Researcher: The target is PasI (RatB), the antitoxin of the RatAB module from Sporomusaceae, or possibly one domain of it: MKQITIEIQCRLPADKKTLSLQASPGATVAEVLAEAGLTGISEAIVVYNGQAVCPDDKLTADGVIIILPLLCGG

The starting binder is this nanobody: EVQLVESGGGTVQPGGSLRLSCEVSGTAIEIMLGGWDRQAPGKQRELVATIYISGEIVYADSVKGRFAISRDKDKNTVYLEMNNLKPEDTAVYYCDVITLNLITGRFEESWGQGTQVTVSS

Modelled complex:
Amino acid sequence: MKQITIEIQCRLPADKKTLSLQASPGATVAEVLAEAGLTGISEAIVVYNGQAVCPDDKLTADGVIIILPLLCGG
Amino acid sequence: EVQLVESGGGTVQPGGSLRLSCEVSGTAIEIMLGGWDRQAPGKQRELVATIYISGEIVYADSVKGRFAISRDKDKNTVYLEMNNLKPEDTAVYYCDVITLNLITGRFEESWGQGTQVTVSS
Repeated sequence: MKQITIEIQCRLPADKKTLSLQASPGATVAEVLAEAGLTGISEAIVVYNGQAVCPDDKLTADGVIIILPLLCGG
Repeated sequence: EVQLVESGGGTVQPGGSLRLSCEVSGTAIEIMLGGWDRQAPGKQRELVATIYISGEIVYADSVKGRFAISRDKDKNTVYLEMNNLKPEDTAVYYCDVITLNLITGRFEESWGQGTQVTVSS
């Protein structure tokens, strides 16, 4: 089994969209976001299947990425 | 577990007002964002309004100036005040929240069961 399905929900005030793509197991968060055109998100929390993740973390299963704004000024 | 309690729907005449509420229950949770989608019969679900934990708000163009979203963080409740209602606003309104569990560090999206709003003369 070489492909996983990743749904990406961008929940940023300026950029709200949902898309789905196929990735190889072991692809990084950064790689999947780049394929989705979501590079350069420096002020966001990236959540993968309920857990906050870093750009170099790997995706191992089907799931959902949610992109949320950072809690600046809070 | 996170549970949503929706209220405030009903039937009004055109030009009327309603206030929807979405109370989020759960132990040690924080609302990262909250808002509503709506779905009219035979139509696709559409985003209506979103309020973020920062206080930033986004509206669909079709409701700007008529609807107002707000949050009461002491009650973990999000409100949608709907003014100058039109027949086109007739739909089931679904509360949508993303919460952070402050004990586990987990994020969760939750949807309400839906609240009927009917605008008819």

Where do they meet?

Modeller: Every structure and outcome here is a computed prediction, with nothing measured in an assay. Numbering runs sequentially along each chain, not by an antibody scheme. The target offers a strand surface bearing Arg11, Lys16 and the hydrophobic Val47, Ile66 and Leu68, bordered by loops carrying Pro13, Asn49, Gly50 and Leu71. The binder meets it with all three CDR loops and framework Leu47.

Researcher: The first trial changes the binder's Asp96 to Lys. This CDR3 aspartate forms a salt bridge with the target's Arg11. What happens?

Modeller: Predicted affinity falls sharply, and no reliable pose emerges. Lysine puts a positive charge where a negative one faced the arginine, probably turning attraction into repulsion. The starting design remains the running best.

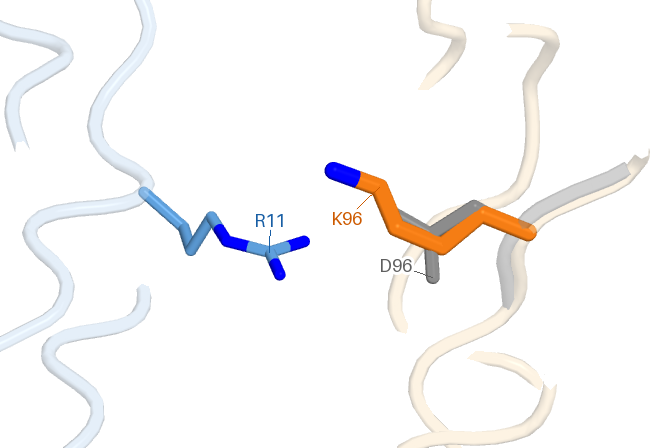
Asp96 to Lys overlaid on the earlier pose near target Arg11, with the old side chain gray, the new one orange and target residues blue. These views use one predicted model apiece and draw its polar contacts as dashes; the description keeps to bonds found in a majority of the models.

Researcher: What about Tyr52 to Trp with Ile98 to Asn? In CDR2, Tyr52 hydrogen-bonds to the backbone of target Arg11 and rests against Arg11, Pro13 and Pro69. In CDR3, Ile98 touches target Arg11, Ile66 and Leu68.

Modeller: The pair is a large predicted loss, with no dependable placement. Tryptophan is bulkier and lacks the hydroxyl, while asparagine brings a polar amide to a hydrophobic patch. Either could be responsible.

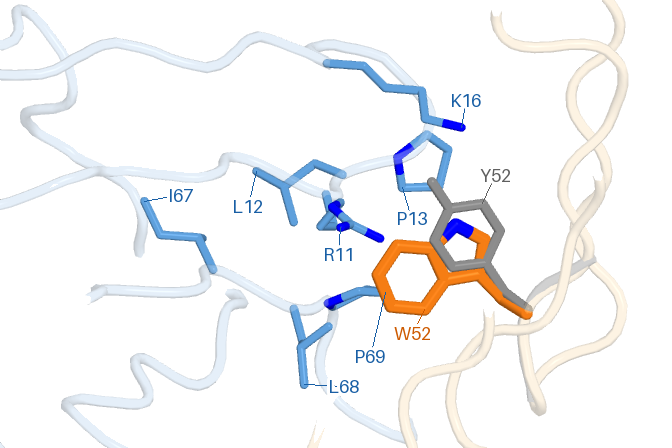
Tyr52 to Trp overlaid on the earlier pose, near target Arg11, Pro13 and Pro69.

Researcher: Suppose the edits are Tyr52 to Phe, Ile98 to Phe and Glu109 to Arg. The added position, in CDR3, also makes a salt bridge with target Arg11.

Modeller: That comes out far behind in the prediction, and the pose is uncertain. Removing the hydroxyl, enlarging residue 98 and reversing a charge beside Arg11 are all plausible causes, which this trial cannot separate.

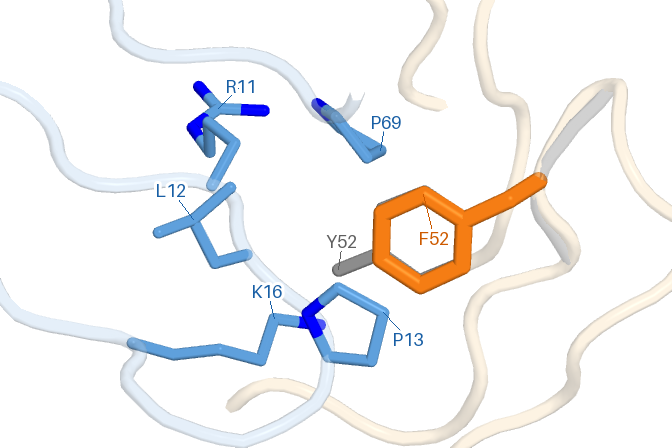
Tyr52 to Phe overlaid on the earlier pose, near target Arg11, Pro13 and Pro69.

Researcher: Elsewhere in CDR3, consider Arg106 to Thr and Phe107 to Gly. Arg106 hydrogen-bonds to the backbone of target Asn49 and touches Gly50. Phe107 covers target Val47, Gly50 and Leu68, and shares a backbone hydrogen bond with Gly50.

Modeller: These edits are predicted to diminish binding greatly, leaving no trustworthy pose. Threonine lacks arginine's reach, and glycine removes the ring and may loosen the loop.

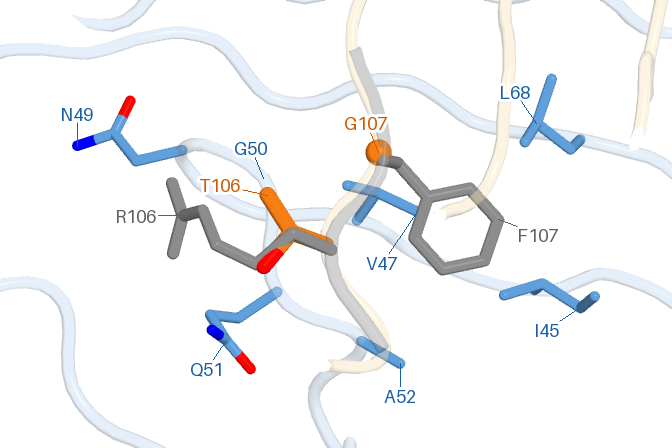
Phe107 to Gly and Arg106 to Thr overlaid on the earlier pose, near target Val47, Asn49, Gly50 and Leu68.

Researcher: And Tyr52 to Arg, Arg106 to Leu and Phe107 to Gln, at positions facing the target's Arg11, Asn49 and Val47 respectively?

Modeller: Predicted affinity falls steeply, and the binder cannot be placed with confidence. A positive charge arrives near target Arg11, a hydrogen-bonding side chain becomes hydrophobic, and a ring gives way to an amide. Any of these may contribute.

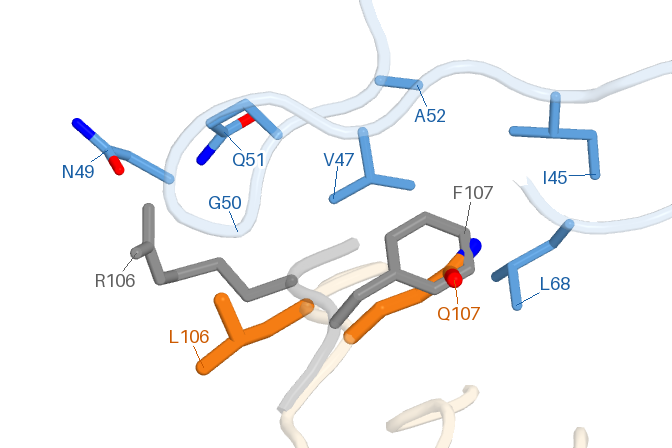
Phe107 to Gln and Arg106 to Leu overlaid on the earlier pose, near target Val47, Asn49, Gly50 and Leu68.

Researcher: How does Val58 to Leu fare with Arg106 to Gly? Val58, in CDR2, lies against target Pro13 and Lys16, and Arg106 bonds to the Asn49 backbone.

Modeller: It comes out behind in the prediction. Leu58 keeps Pro13 but loses Lys16, and Gly106 only grazes target Gly50 and Gln51. The binder's Thr50 also loses its hydrogen bond to Lys16. Thinner contact in both regions may explain the result, and the starting design still leads.

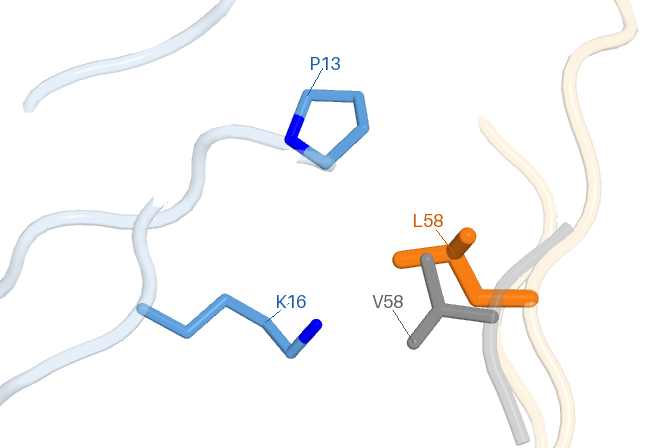
Val58 to Leu beside target Pro13 and Lys16.

Researcher: Take Leu33 to Tyr with Val58 to Thr. Leu33, in CDR1, leans on target Arg11, and Val58 on Pro13 and Lys16.

Modeller: This is a predicted gain and becomes the running best. Tyr33 stays against Arg11. Thr58 keeps both of valine's neighbours and hydrogen-bonds to Lys16, while the binder's Thr50 gives up its bond to that lysine. Threonine offers valine's shape with a hydroxyl, and aromatic rings often suit arginine, so either edit may help.

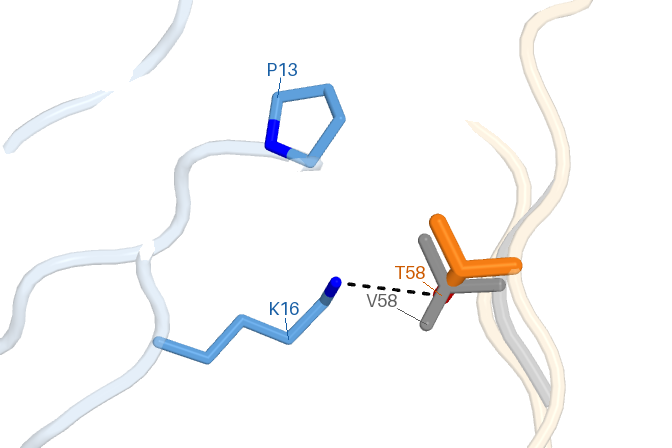
Val58 to Thr beside target Pro13 and Lys16.

Researcher: On that design, what of Thr50 to Ile and Tyr52 to Ile? Thr50, in CDR2, now simply touches target Lys16, and Tyr52 still bonds to the Arg11 backbone.

Modeller: Predicted affinity falls, so neither is kept. The pose shifts, with Ile50 meeting target Pro13 and Ile52 moving to the stretch from Pro69 to Cys72. The binder's Met32 and Tyr33 gain contact with target Leu68, but Met32 and Ile53 leave Leu71, and framework Leu47 leaves Lys16. The tyrosine may help fix the binder's position, though both edits could contribute.

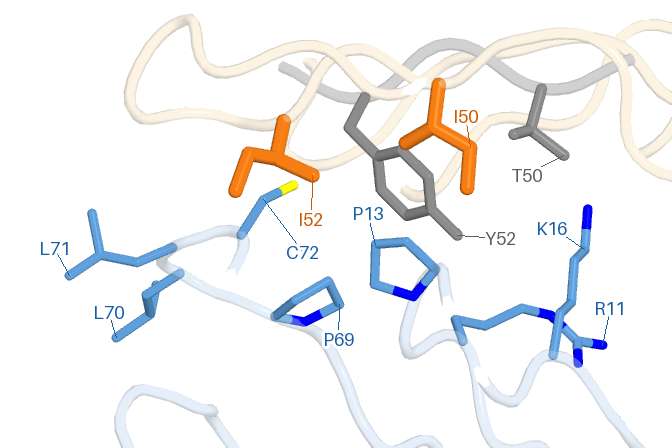
Tyr52 to Ile and Thr50 to Ile, with target Arg11, Pro13, Lys16 and Pro69 to Cys72.

Researcher: What does Glu109 to Asp do alone? The glutamate pairs with target Arg11.

Modeller: It is predicted to boost binding, and it joins the running best. Asp109 keeps the salt bridge, so the contacts don't explain the difference. Perhaps the shorter side chain holds its charge in place with less flexibility to lose.

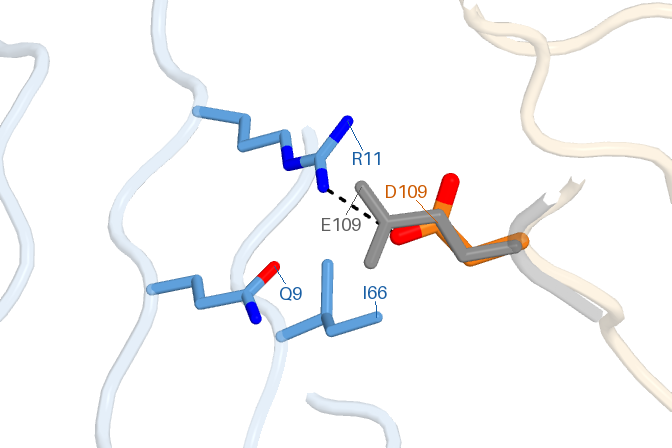
Glu109 to Asp near target Gln9, Arg11 and Ile66.

Researcher: Next are Ile53 to Tyr, Leu100 to Phe and Gly105 to His. Ile53, in CDR2, touches target Leu71. In CDR3, Leu100 has no lasting target contact and Gly105 just brushes target Gly50 and Gln51.

Modeller: The trio comes out ahead in the prediction, and all three carry forward. Tyr53 rests on Leu71, Phe100 still has no consistent partner, and His105 skims Gly50. The binder's Thr50 eases away from target Lys16. A broader ring against Leu71 is a possible reason, but the CDR3 edits could act through loop shape.

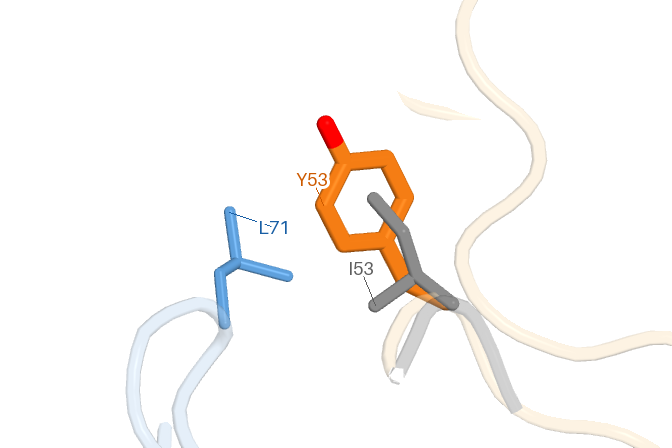
Ile53 to Tyr beside target Leu71.

Researcher: And Phe107 to Tyr, where the ring covers target Val47, Gly50 and Leu68?

Modeller: Predicted affinity is essentially unchanged, so the running best keeps phenylalanine. Tyrosine preserves the packing and the backbone hydrogen bond to Gly50. The hydroxyl appears to be tolerated without adding anything.

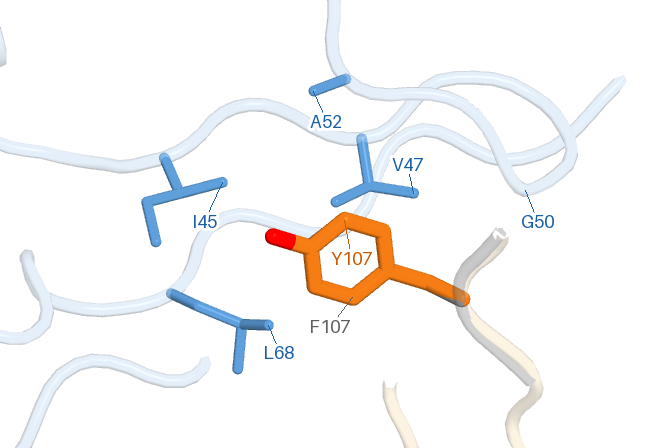
Phe107 to Tyr near target Val47, Gly50 and Leu68.

Researcher: What about Tyr52 to Lys with Asp109 to Asn? Both old residues engage target Arg11, by a backbone hydrogen bond and a salt bridge respectively.

Modeller: The result is a large predicted loss, without a credible pose. The edits add a positive charge and remove a negative one around the same arginine, and the ring goes too. That probably makes a poorer pocket for Arg11.

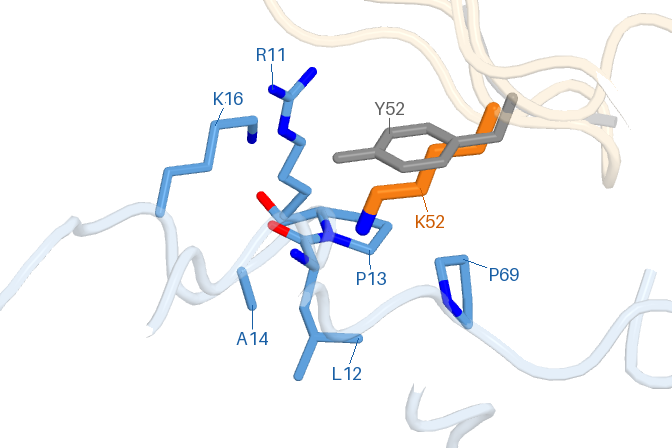
Tyr52 to Lys overlaid on the earlier pose, near target Arg11, Pro13 and Pro69.

Researcher: Within CDR2, consider Thr50 to Ser, Tyr52 to Asp and Ser54 to Ala. Thr50 hardly reaches target Lys16, Tyr52 sits among Arg11, Pro13 and Pro69, and Ser54 has no regular target contact.

Modeller: These are predicted to diminish binding greatly. Ser50 and Ala54 find no stable partner, and Asp52 only brushes Pro69. The binder's Thr58 loses target Pro13 and Lys16, and that lysine instead meets the binder's Tyr33 and Asp37. Although the edit isn't isolated, a negative charge seems no substitute for tyrosine's ring and reach.

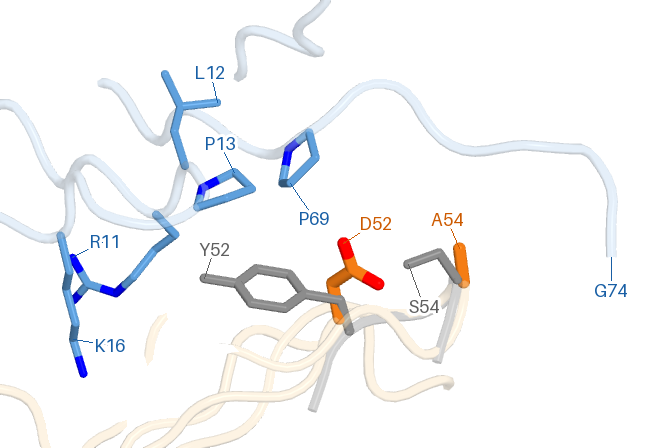
Tyr52 to Asp and Ser54 to Ala, with target Arg11, Pro13, Lys16 and Pro69.

Researcher: How about Tyr33 to Phe and Ile98 to Met? Both old residues touch target Arg11, and Ile98 also meets Ile66 and Leu68.

Modeller: The pair comes out far behind in the prediction. Phe33 keeps Arg11 and gains Leu68, but Met98 retains only Ile66. The binder's Phe107 loses Leu68, and Asp109 loses its salt bridge to Arg11. Even these conservative edits seem to disturb the central packing, though either might be the trigger.

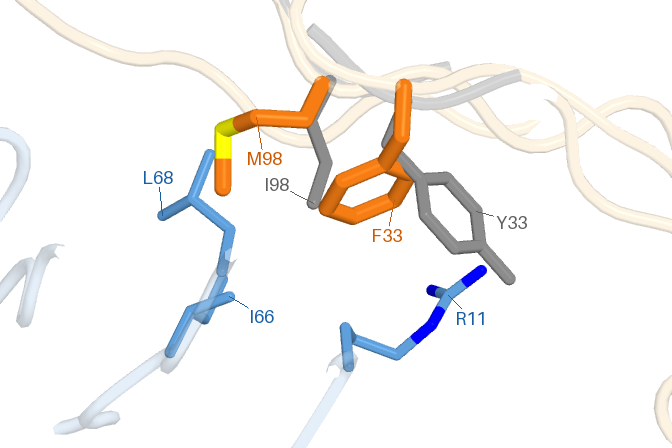
Ile98 to Met and Tyr33 to Phe, near target Arg11, Ile66 and Leu68.

Researcher: Take Arg106 to His with Asp109 to Tyr. Arg106 bonds to the backbone of target Asn49 and now lies against Gln51, while Asp109 pairs with Arg11.

Modeller: Predicted affinity falls a long way, with no convincing pose. Tyrosine cannot form the salt bridge, and histidine may be too short to reach Asn49.

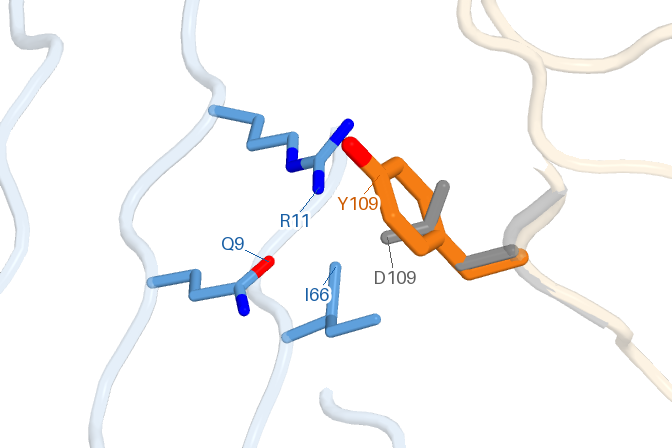
Asp109 to Tyr overlaid on the earlier pose, near target Gln9, Arg11 and Ile66.

Researcher: And Tyr33 to Arg, Tyr53 to Ser and Phe107 to Arg? These rings rest on target Arg11, Leu71 and the Val47 and Leu68 patch, respectively.

Modeller: That is a heavy predicted loss, and the placement is unreliable. All three rings go, and positive charges appear beside Arg11 and over hydrophobic surface, both likely poor matches. The running best stands.

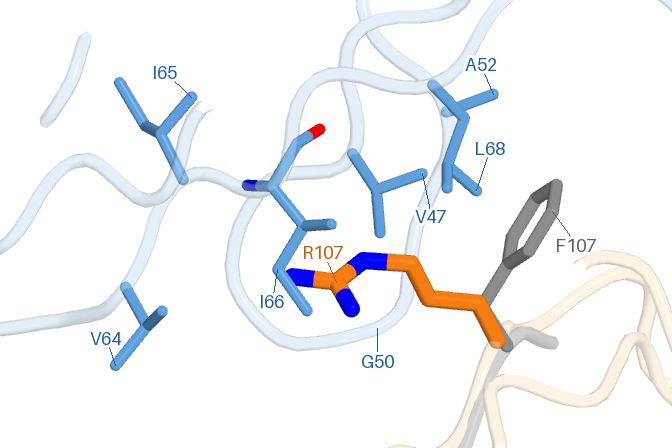
Phe107 to Arg overlaid on the earlier pose, near target Val47, Gly50, Ile66 and Leu68.

Researcher: Which design is best overall?

Modeller: The one carrying Leu33 to Tyr, Ile53 to Tyr, Val58 to Thr, Leu100 to Phe, Gly105 to His and Glu109 to Asp. It comes out far ahead of the start in the prediction, with a confidently modelled interface: EVQLVESGGGTVQPGGSLRLSCEVSGTAIEIMYGGWDRQAPGKQRELVATIYYSGEITYADSVKGRFAISRDKDKNTVYLEMNNLKPEDTAVYYCDVITFNLITHRFEDSWGQGTQVTVSS

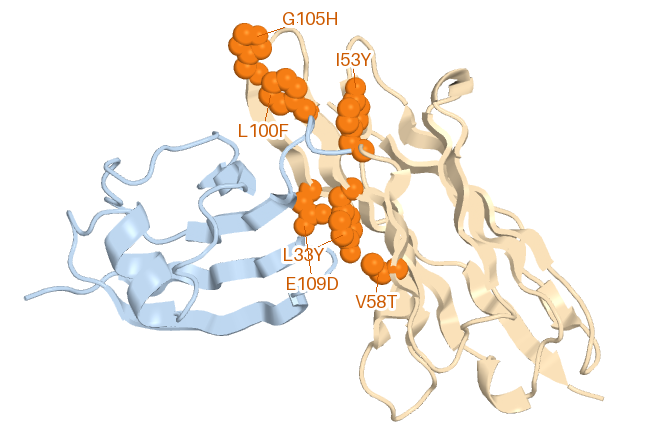
The whole final complex, with the target pale blue, the binder pale orange and side chains that differ from the start as orange spheres.

Researcher: What does this target want from a binder?

Modeller: The predictions favor surrounding the target's Arg11 with acids at binder positions 96 and 109, preferably aspartate at 109, and with Tyr33, Tyr52 and Ile98. Every variant lacking Tyr52 or Ile98 falls behind, though each carries other edits too.

On the target's Val47 and Leu68 patch, they favor phenylalanine or tyrosine at binder position 107, with Arg106 reaching the target's Asn49 backbone. At the edges, the best design sets a small hydroxyl side chain, Thr58, against target Lys16, and a ring, Tyr53, against target Leu71, although neither edit is tested alone.

They argue against positive charge near Arg11, removing either acid, reshaping the side chains at 52 and 98, and replacing the ring at 107 with a tiny, polar or charged residue.